# Designing a nanobody against a Leucobacter SseB domain protein

How does a binder cover a surface where greasy side chains lie among lysines, acids and histidines? Burying hydrocarbon is generally favorable, but burying a polar group without a partner is costly. This is the problem posed by our target, an SseB protein N-terminal domain-containing protein from an unclassified Leucobacter.

Target sequence, possibly one domain of the protein: MSDHDIMERLIGEAKAGRLELPELAAEFLGLSVALPSSTDPSEAGVTPVFVDIEGVPFMVVAASTEALRKTAALAGFAVTKRAGDIVSGIAPGLGLLVHTVHDTISFAPEILDDLRAGTSA

Starting nanobody (VHH): QVQLQESGGGLVQPGGSLRLSCAASGSISSFLNMGWYRQPPGKQREWVATIWIFGGTDYADSVKGRFAISRDNAKNTVYLQMNDLKPEDTAVYYCNAKLNLSESWGQGTQVTVSS

This is the structural model for those sequences.
């Protein structure tokens, strides 16, 4: 089962009420994701794509390169990263929007704060 | 809780066009995606189209090239432009909007394609 298929299953379980959002987020840390970039990472580093949800910026990631194609108009490049590395590096006050081929889930800044605290402490 | 209301359904001849509207009771800019589903007579509800928060769109194979989903955030409305309609497109069409773990459905609008 690919990391993308694992992520789609986890989102489905959470929407069905069988998995809580913090538990989904903890499982997400172990997956690899594609991070879209509007700049070439080999030349100018990564420039992440953001969307605004009720005044809060959420960094966009895709669960696979196939899912990534749905954001191609926003970013022409991507890097593969472990989700845990993204969560560790994301600034406080930002959220994370995870996009699969068929689904999406968002992690509010508070959830990311809790994840970082749990993995650091 | 955001409420969704569909409109624009009706009776149309094969080859005709309709534009469905889905008005939301609040801002649609925070939904992770919105979409259209349909339930043909005697069949299960099936996915038709999705518009994602980042602007991307996806369509079921049966409607690609004929249907177009769009949104107008200022009007809190999502549209489904349906062109080259076929008898197989006859269904109740439902609007759907997804927040993170929750979703809202409209009550549906009937589209009938018949000569």
């Amino acid at each position: 089962m690919s990391d993308h298929d694992i992520m789609e299953r986890l989102i489905g379980e959470a929407k069905a009420g069988r998995l809580e959002l913090p538990e989904l987020a903890a499982e997400f840390l172990g997956l690899s994701v594609a991070l879209p970039s509007s700049t070439d990472p080999s030349e100018a580093g990564v420039t992440p794509v953001f969307v605004d949800i009720e005044g809060v910026p959420f960094m966009v990631v895709a669960a696979s390169t196939e899912a990534l194609r749905k954001t191609a108009a926003l970013a022409g490049f991507a890097v593969t990263k472990r989700a845990g590395d993204i969560v560790s590096g994301i600034a406080p006050g930002l959220g994370l929007l995870v996009h699969t081929v068929h689904d999406t889930i968002s992690f509010a800044p508070e959830i990311l704060d809790d994840l970082r605290a749990g993995t650091s402490a | 809780q955001v409420q969704l209301q569909e409109s624009g359904g009706g009776l149309v001849q094969p080859g005709g066009s309709l534009r469905l509207s889905c008005a939301a009771s609040g801002s649609i800019s925070s939904f992770l995606n919105m979409g259209w589903y349909r339930q043909p007579p005697g069949k299960q509800r099936e996915w038709v189209a999705t518009i994602w928060i980042f602007g991307g769109t996806d369509y079921a194979d049966s409607v690609k090239g004929r249907f177009a989903i769009s949104r107008d955030n200022a009007k809190n409305t999502v549209y489904l432009q349906m062109n080259d309609l076929k008898p197989e497109d006859t269904a109740v069409y439902y609007c759907n909007a997804k927040l993170n773990l929750s979703e809202s459905w409209g009550q549906g609008t009937q589209v009938t394609v018949s000569s």

All structures and effects described here are computed rather than measured. Residues are numbered sequentially along each chain, without an antibody numbering scheme. Every change is in the binder, and each variant is built from and compared with the reference, the best design up to that point.

1. Is the L32N variant predicted to bind more tightly than the reference? No, less tightly. L32, in CDR1, rests against target strand residues L97, T104, I105 and S106. With asparagine there, the binder cannot be placed reliably. A polar amide is probably a poor cover for this partly greasy patch.

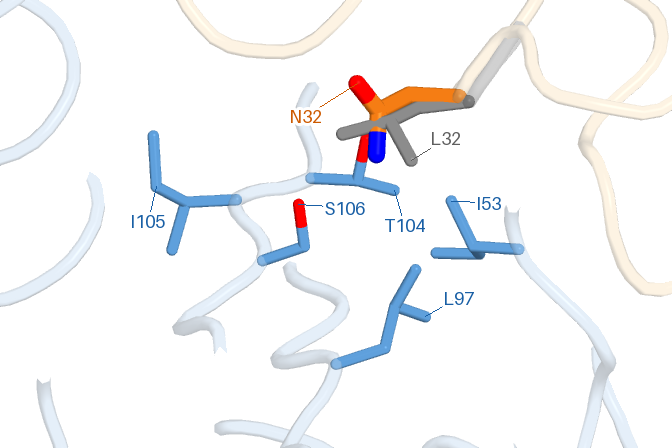
L32N beside target L97, T104, I105 and S106, with the old side chain gray, the new one orange and target residues blue. Each close-up shows one of several predicted models, with close polar atoms joined by dashes; the text follows the consensus of the predictions, so the two can differ.

2. Could you say whether the binder is expected to attach better after N33P? No, it attaches far less well. N33, in CDR1, has no consistent target contact, and the variant has no dependable pose, so contacts do not explain this. Proline may distort the backbone next to L32.

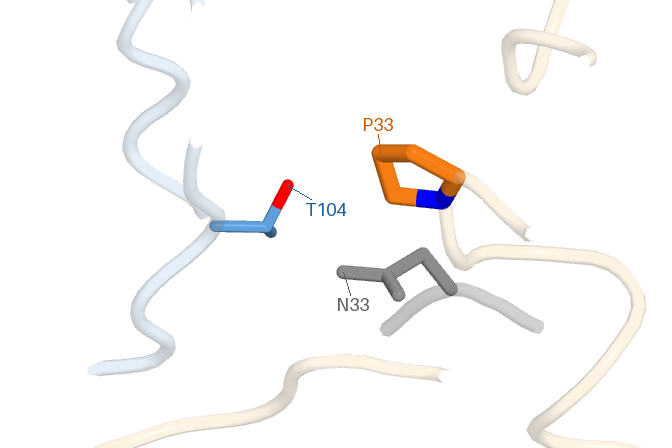
N33P with target T104.

3. If the F54Y variant were made, would it be expected to lose grip? Yes, its grip would loosen. F54, in CDR2, touches target K70, T71 and H99, while the tyrosine version has no clear placement. The added hydroxyl may lack room or a hydrogen-bonding partner.

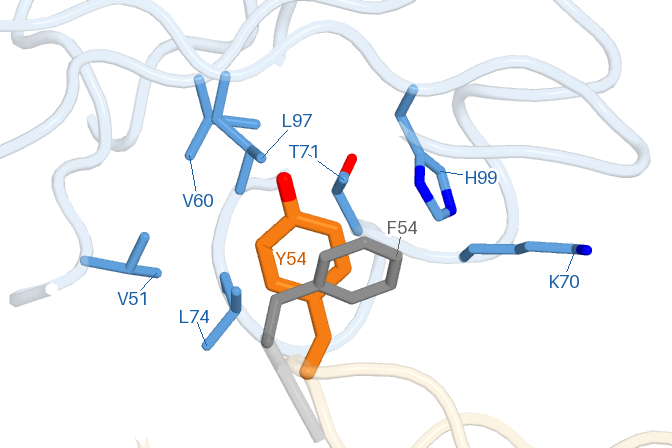
F54Y among target V51, V60, K70, T71 and H99.

4. Does S30G+W52F+G56F bind more tightly in the prediction? No, less tightly. In the reference, S30 in CDR1 meets target E54, W52 in CDR2 lies against target H99, D103 and T104, and G56 in CDR2 only grazes target K70. The variant's pose is uncertain, and the loss cannot be assigned to any one change.

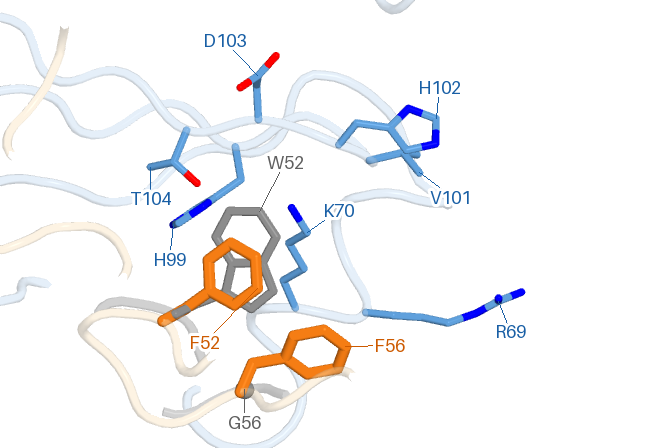
W52F and G56F near target K70, H99, D103 and T104.

5. After W52Q, is the binder predicted to attach better than before? No, far less well. Tryptophan offers a broad, flat face to target H99, D103 and T104, and with glutamine no convincing complex emerges. Although these neighbors are polar, a flexible amide seems a poor substitute for a ring.

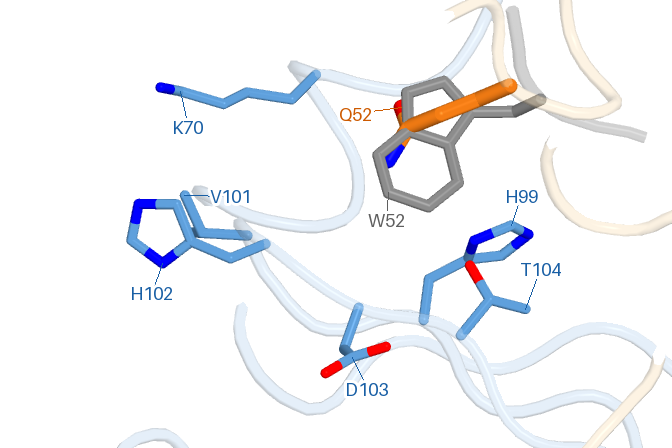
W52Q near target H99, D103 and T104.

6. Would L101F be expected to cost the binder grip? Yes, its grip would loosen. L101, in CDR3, fits against target helix residues A14 and L21 and strand residue I105. The phenylalanine variant is not placed with confidence. Both side chains are hydrophobic, so the ring's size or shape is the likelier problem.

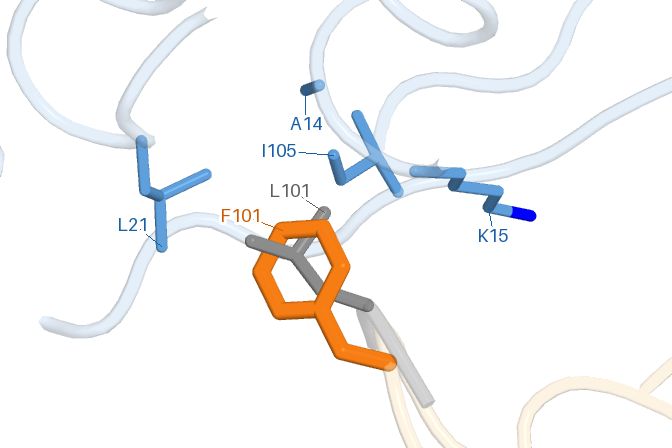
L101F beside target A14, K15, L21 and I105.

7. Is N100Y modelled to bind more tightly than the reference? No, far less tightly. N100, in CDR3, touches target I105 and S106 and hydrogen-bonds to S106, including its backbone. The variant has no reliable pose. A bulky tyrosine probably cannot reproduce the small amide's bonds to the strand.

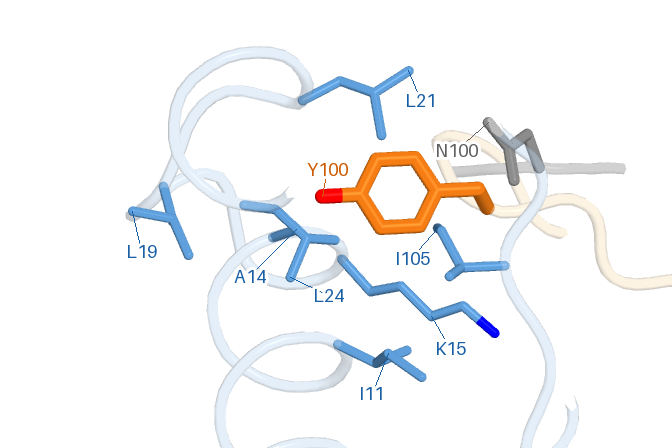
N100Y laid onto the earlier design's pose, near target A14, K15, L21 and I105.

8. Can you say whether D58H improves predicted attachment? No, the binder attaches far less well. D58, in CDR2, forms a salt bridge with target K70, and the histidine variant's placement is unresolved. Removing the negative charge that answers this lysine is a plausible cause.

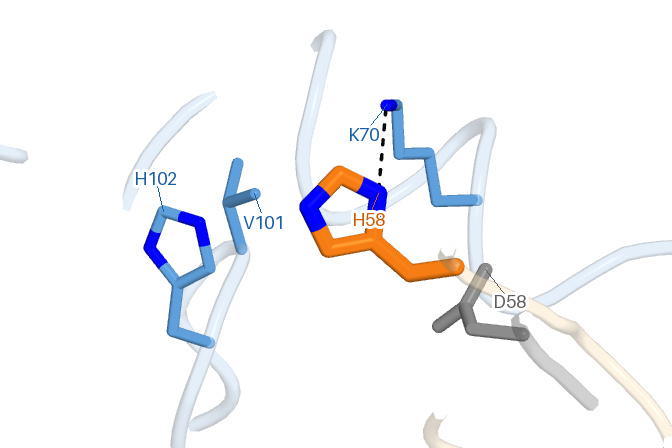
D58H near target K70, V101 and H102.

9. If S30N were made, would the predicted grip loosen? No, it would stay about the same. Asparagine keeps serine's contact with target E54 and adds a hydrogen bond to it, while binder L32 loses touch with target S106. These may offset each other, or an exposed hydrogen bond may simply be worth little. The starting design remains the reference.

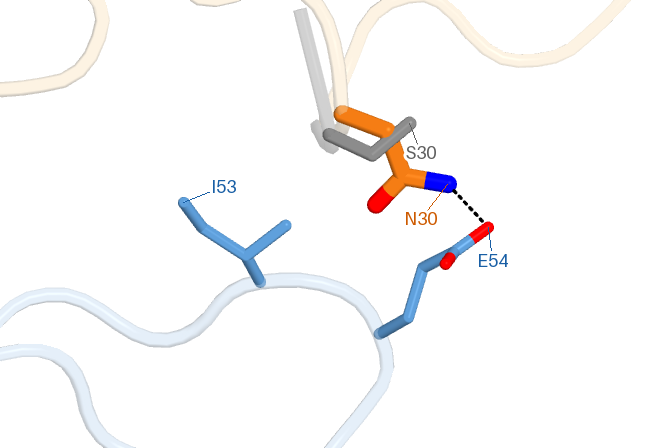
S30N beside target I53 and E54.

10. Does the I53G variant bind more tightly, as computed? No, far less tightly. The binder's I53, in CDR2, leans on the target's own I53, a strand residue. With glycine, no trustworthy pose is found. Deleting the side chain presumably removes a hydrophobic contact and may also make the loop floppier.

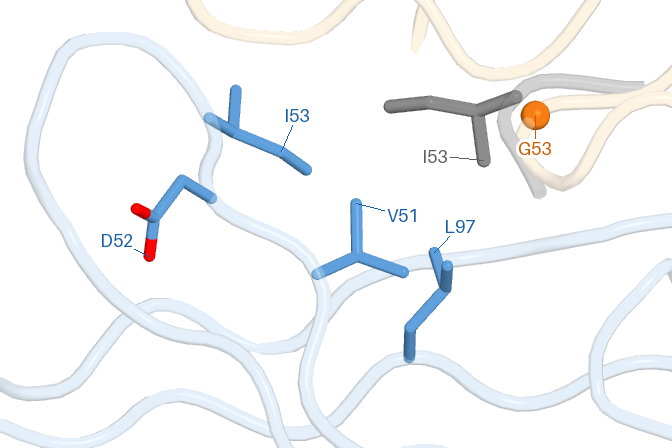
Binder I53G near target V51, D52, I53 and L97.

11. Could you say whether W52F alone is expected to help the binder attach? Yes, it attaches better, and this variant becomes the reference. Tryptophan lay against target H99, D103 and T104, whereas phenylalanine only brushes T104, so its contacts do not explain the gain. Considering the loss with glutamine, a compact ring may suit this spot best. The same change was in variant 4, where its companions apparently masked its benefit.

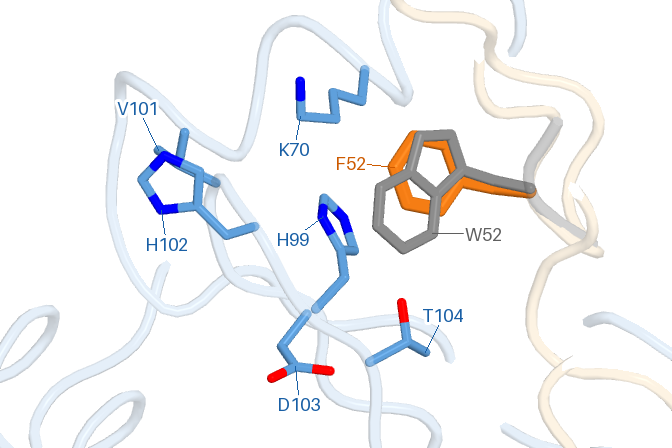
W52F near target H99, H102, D103 and T104.

12. Would L32I+F54L+N100S be predicted to lose grip? Yes, its grip would loosen. In the current reference, L32 covers its strand patch, F54 touches target T71, L74, L97 and H99, and N100 bonds to target S106. The variant cannot be positioned reliably. Altered branching at 32 or a shorter reach at 100 could matter, but the three changes are not separated here.

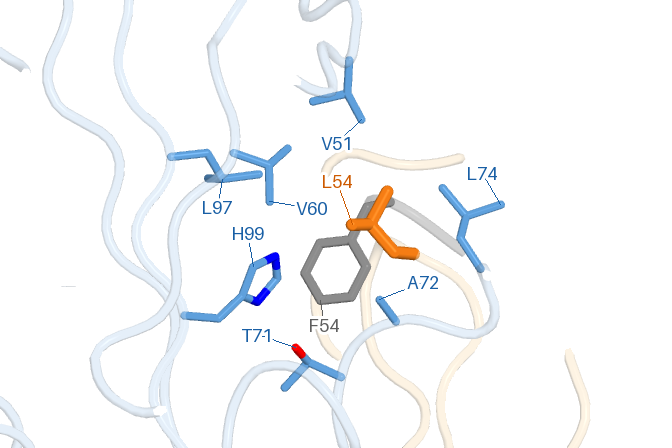
F54L among target V51, V60, T71, L74, L97 and H99.

13. Is L32H+N100I+L101M expected to bind more tightly? No, far less tightly, and its pose is unclear. Histidine brings polarity to the patch around target L97, isoleucine has no side-chain group to bond with target S106, and methionine replaces the leucine touching target A14 and I105. Any of these could contribute.

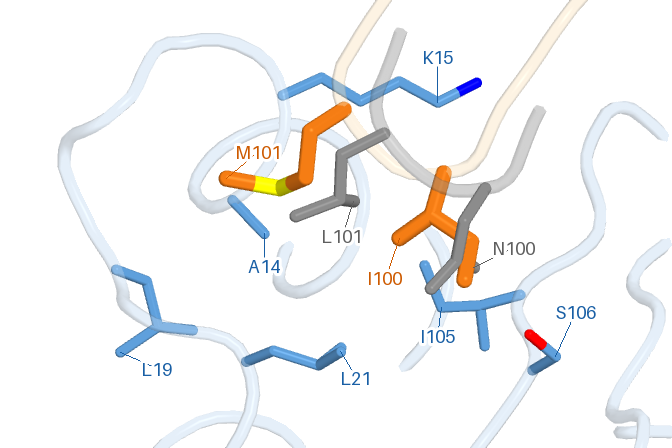
N100I and L101M laid onto the earlier design's pose, near target A14, L21, I105 and S106.

14. After S30K+K98R+L99K, is the binder predicted to attach better? Yes, it attaches better, and all three changes enter the reference. K30 touches target E54, as serine did. In CDR3, K99 forms a salt bridge with that glutamate, where leucine had no lasting contact. Its neighbor R98 rests against target K15, which K98 only skimmed, although this brings like charges close. Binder N33 also gains a hydrogen bond to target D103, and F52 now meets target H102 and D103. Positive charge near E54 is a reasonable explanation, but no variant isolates it.

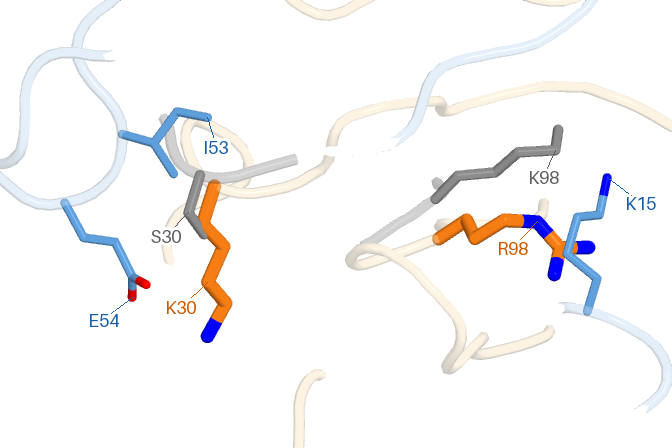
K98R and S30K near target K15, I53 and E54.

15. If F52I+F54Y+L101Y were made, would it be expected to lose grip? Yes, its grip would loosen greatly. In the reference, F52 meets target H102 and D103, F54 meets target K70, T71, L74 and H99, and L101 meets target A14, K15, L21 and I105. The variant has no credible pose. Its loss is consistent with the earlier results for tyrosine at 54 and a ring at 101, though each change's share is unknown.

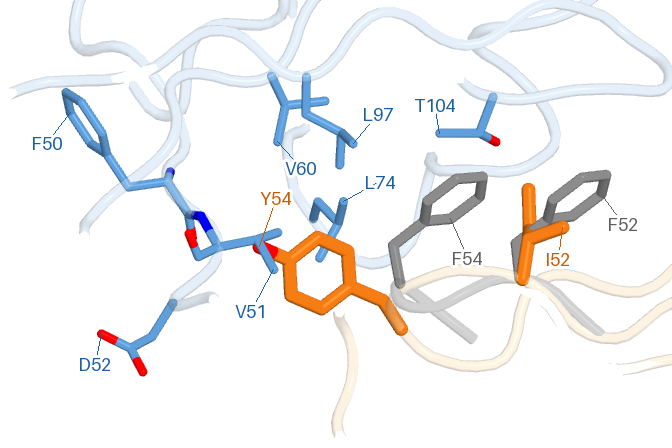
F54Y and F52I laid onto the earlier design's pose, near target V51, V60, L74, L97 and T104.

16. Does F54L alone bind more tightly than the reference in the prediction? Yes, more tightly, and it becomes the new reference. Phenylalanine touched target K70, T71, L74 and H99, while leucine settles against target V51, V60 and A72. The smaller, branched side chain appears to fit this nonpolar recess better, and the gain comes despite losing the bond from binder N33 to target D103. In variant 12, the accompanying changes or the different background may have hidden this benefit.

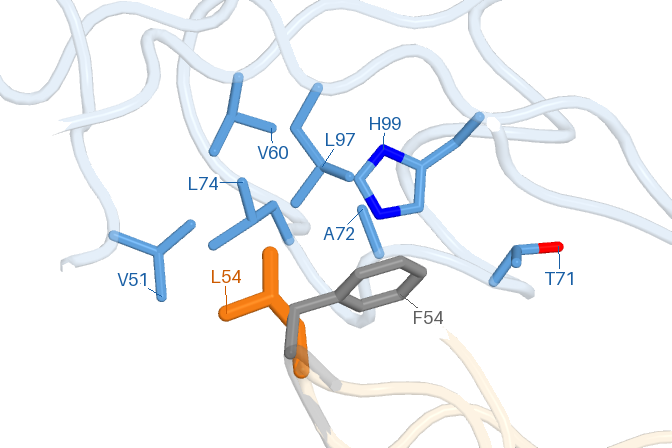
F54L among target V51, V60, T71, A72, L74 and H99.

17. Can you say whether the binder is expected to attach better after L54P? No, it attaches far less well, so leucine stays. L54 reaches target V51, V60 and A72, while the proline variant has no settled pose. Proline is probably too short to fill that space and may bend CDR2 unfavorably.

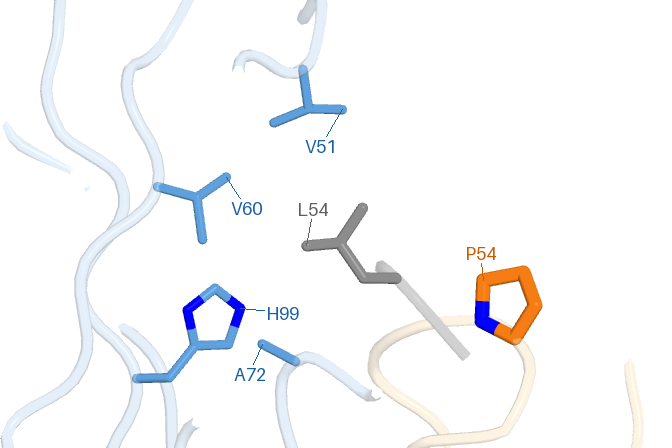
L54P laid onto the earlier design's pose, near target V51, V60, A72 and H99.

The best design overall is variant 16, which carries S30K+W52F+F54L+K98R+L99K. It is predicted to bind far better than the starting nanobody, with a confidently modelled interface.

Final sequence: QVQLQESGGGLVQPGGSLRLSCAASGSISKFLNMGWYRQPPGKQREWVATIFILGGTDYADSVKGRFAISRDNAKNTVYLQMNDLKPEDTAVYYCNARKNLSESWGQGTQVTVSS

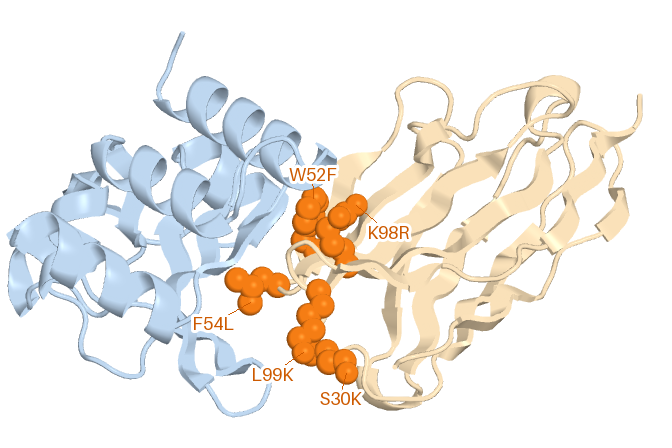
The whole final complex, with the target pale blue, the binder pale orange and side chains that differ from the start as orange spheres.

So what does this target want from a binder? The predictions favor aliphatic side chains on its hydrophobic patches: leucine at binder position 32 against target L97 and I105, isoleucine at 53 against target I53, leucine at 54 against target V51, V60 and A72, and leucine at 101 against target A14, L21 and I105. At 52, near target H102, D103 and T104, they prefer phenylalanine to tryptophan or glutamine.

They also favor matched polar partners, with binder N100 hydrogen-bonding to target S106 and binder D58 paired with target K70. The binder's K30, R98 and K99, the last bridging to target E54, are supported only as a group.

The predictions argue against proline at 33 or 54, glycine at 53, an amide at 32 or 52, tyrosine at 54 or 100, phenylalanine at 101 and histidine in place of the acid at 58. On this surface, a well-fitting side chain appears to count for more than a large one.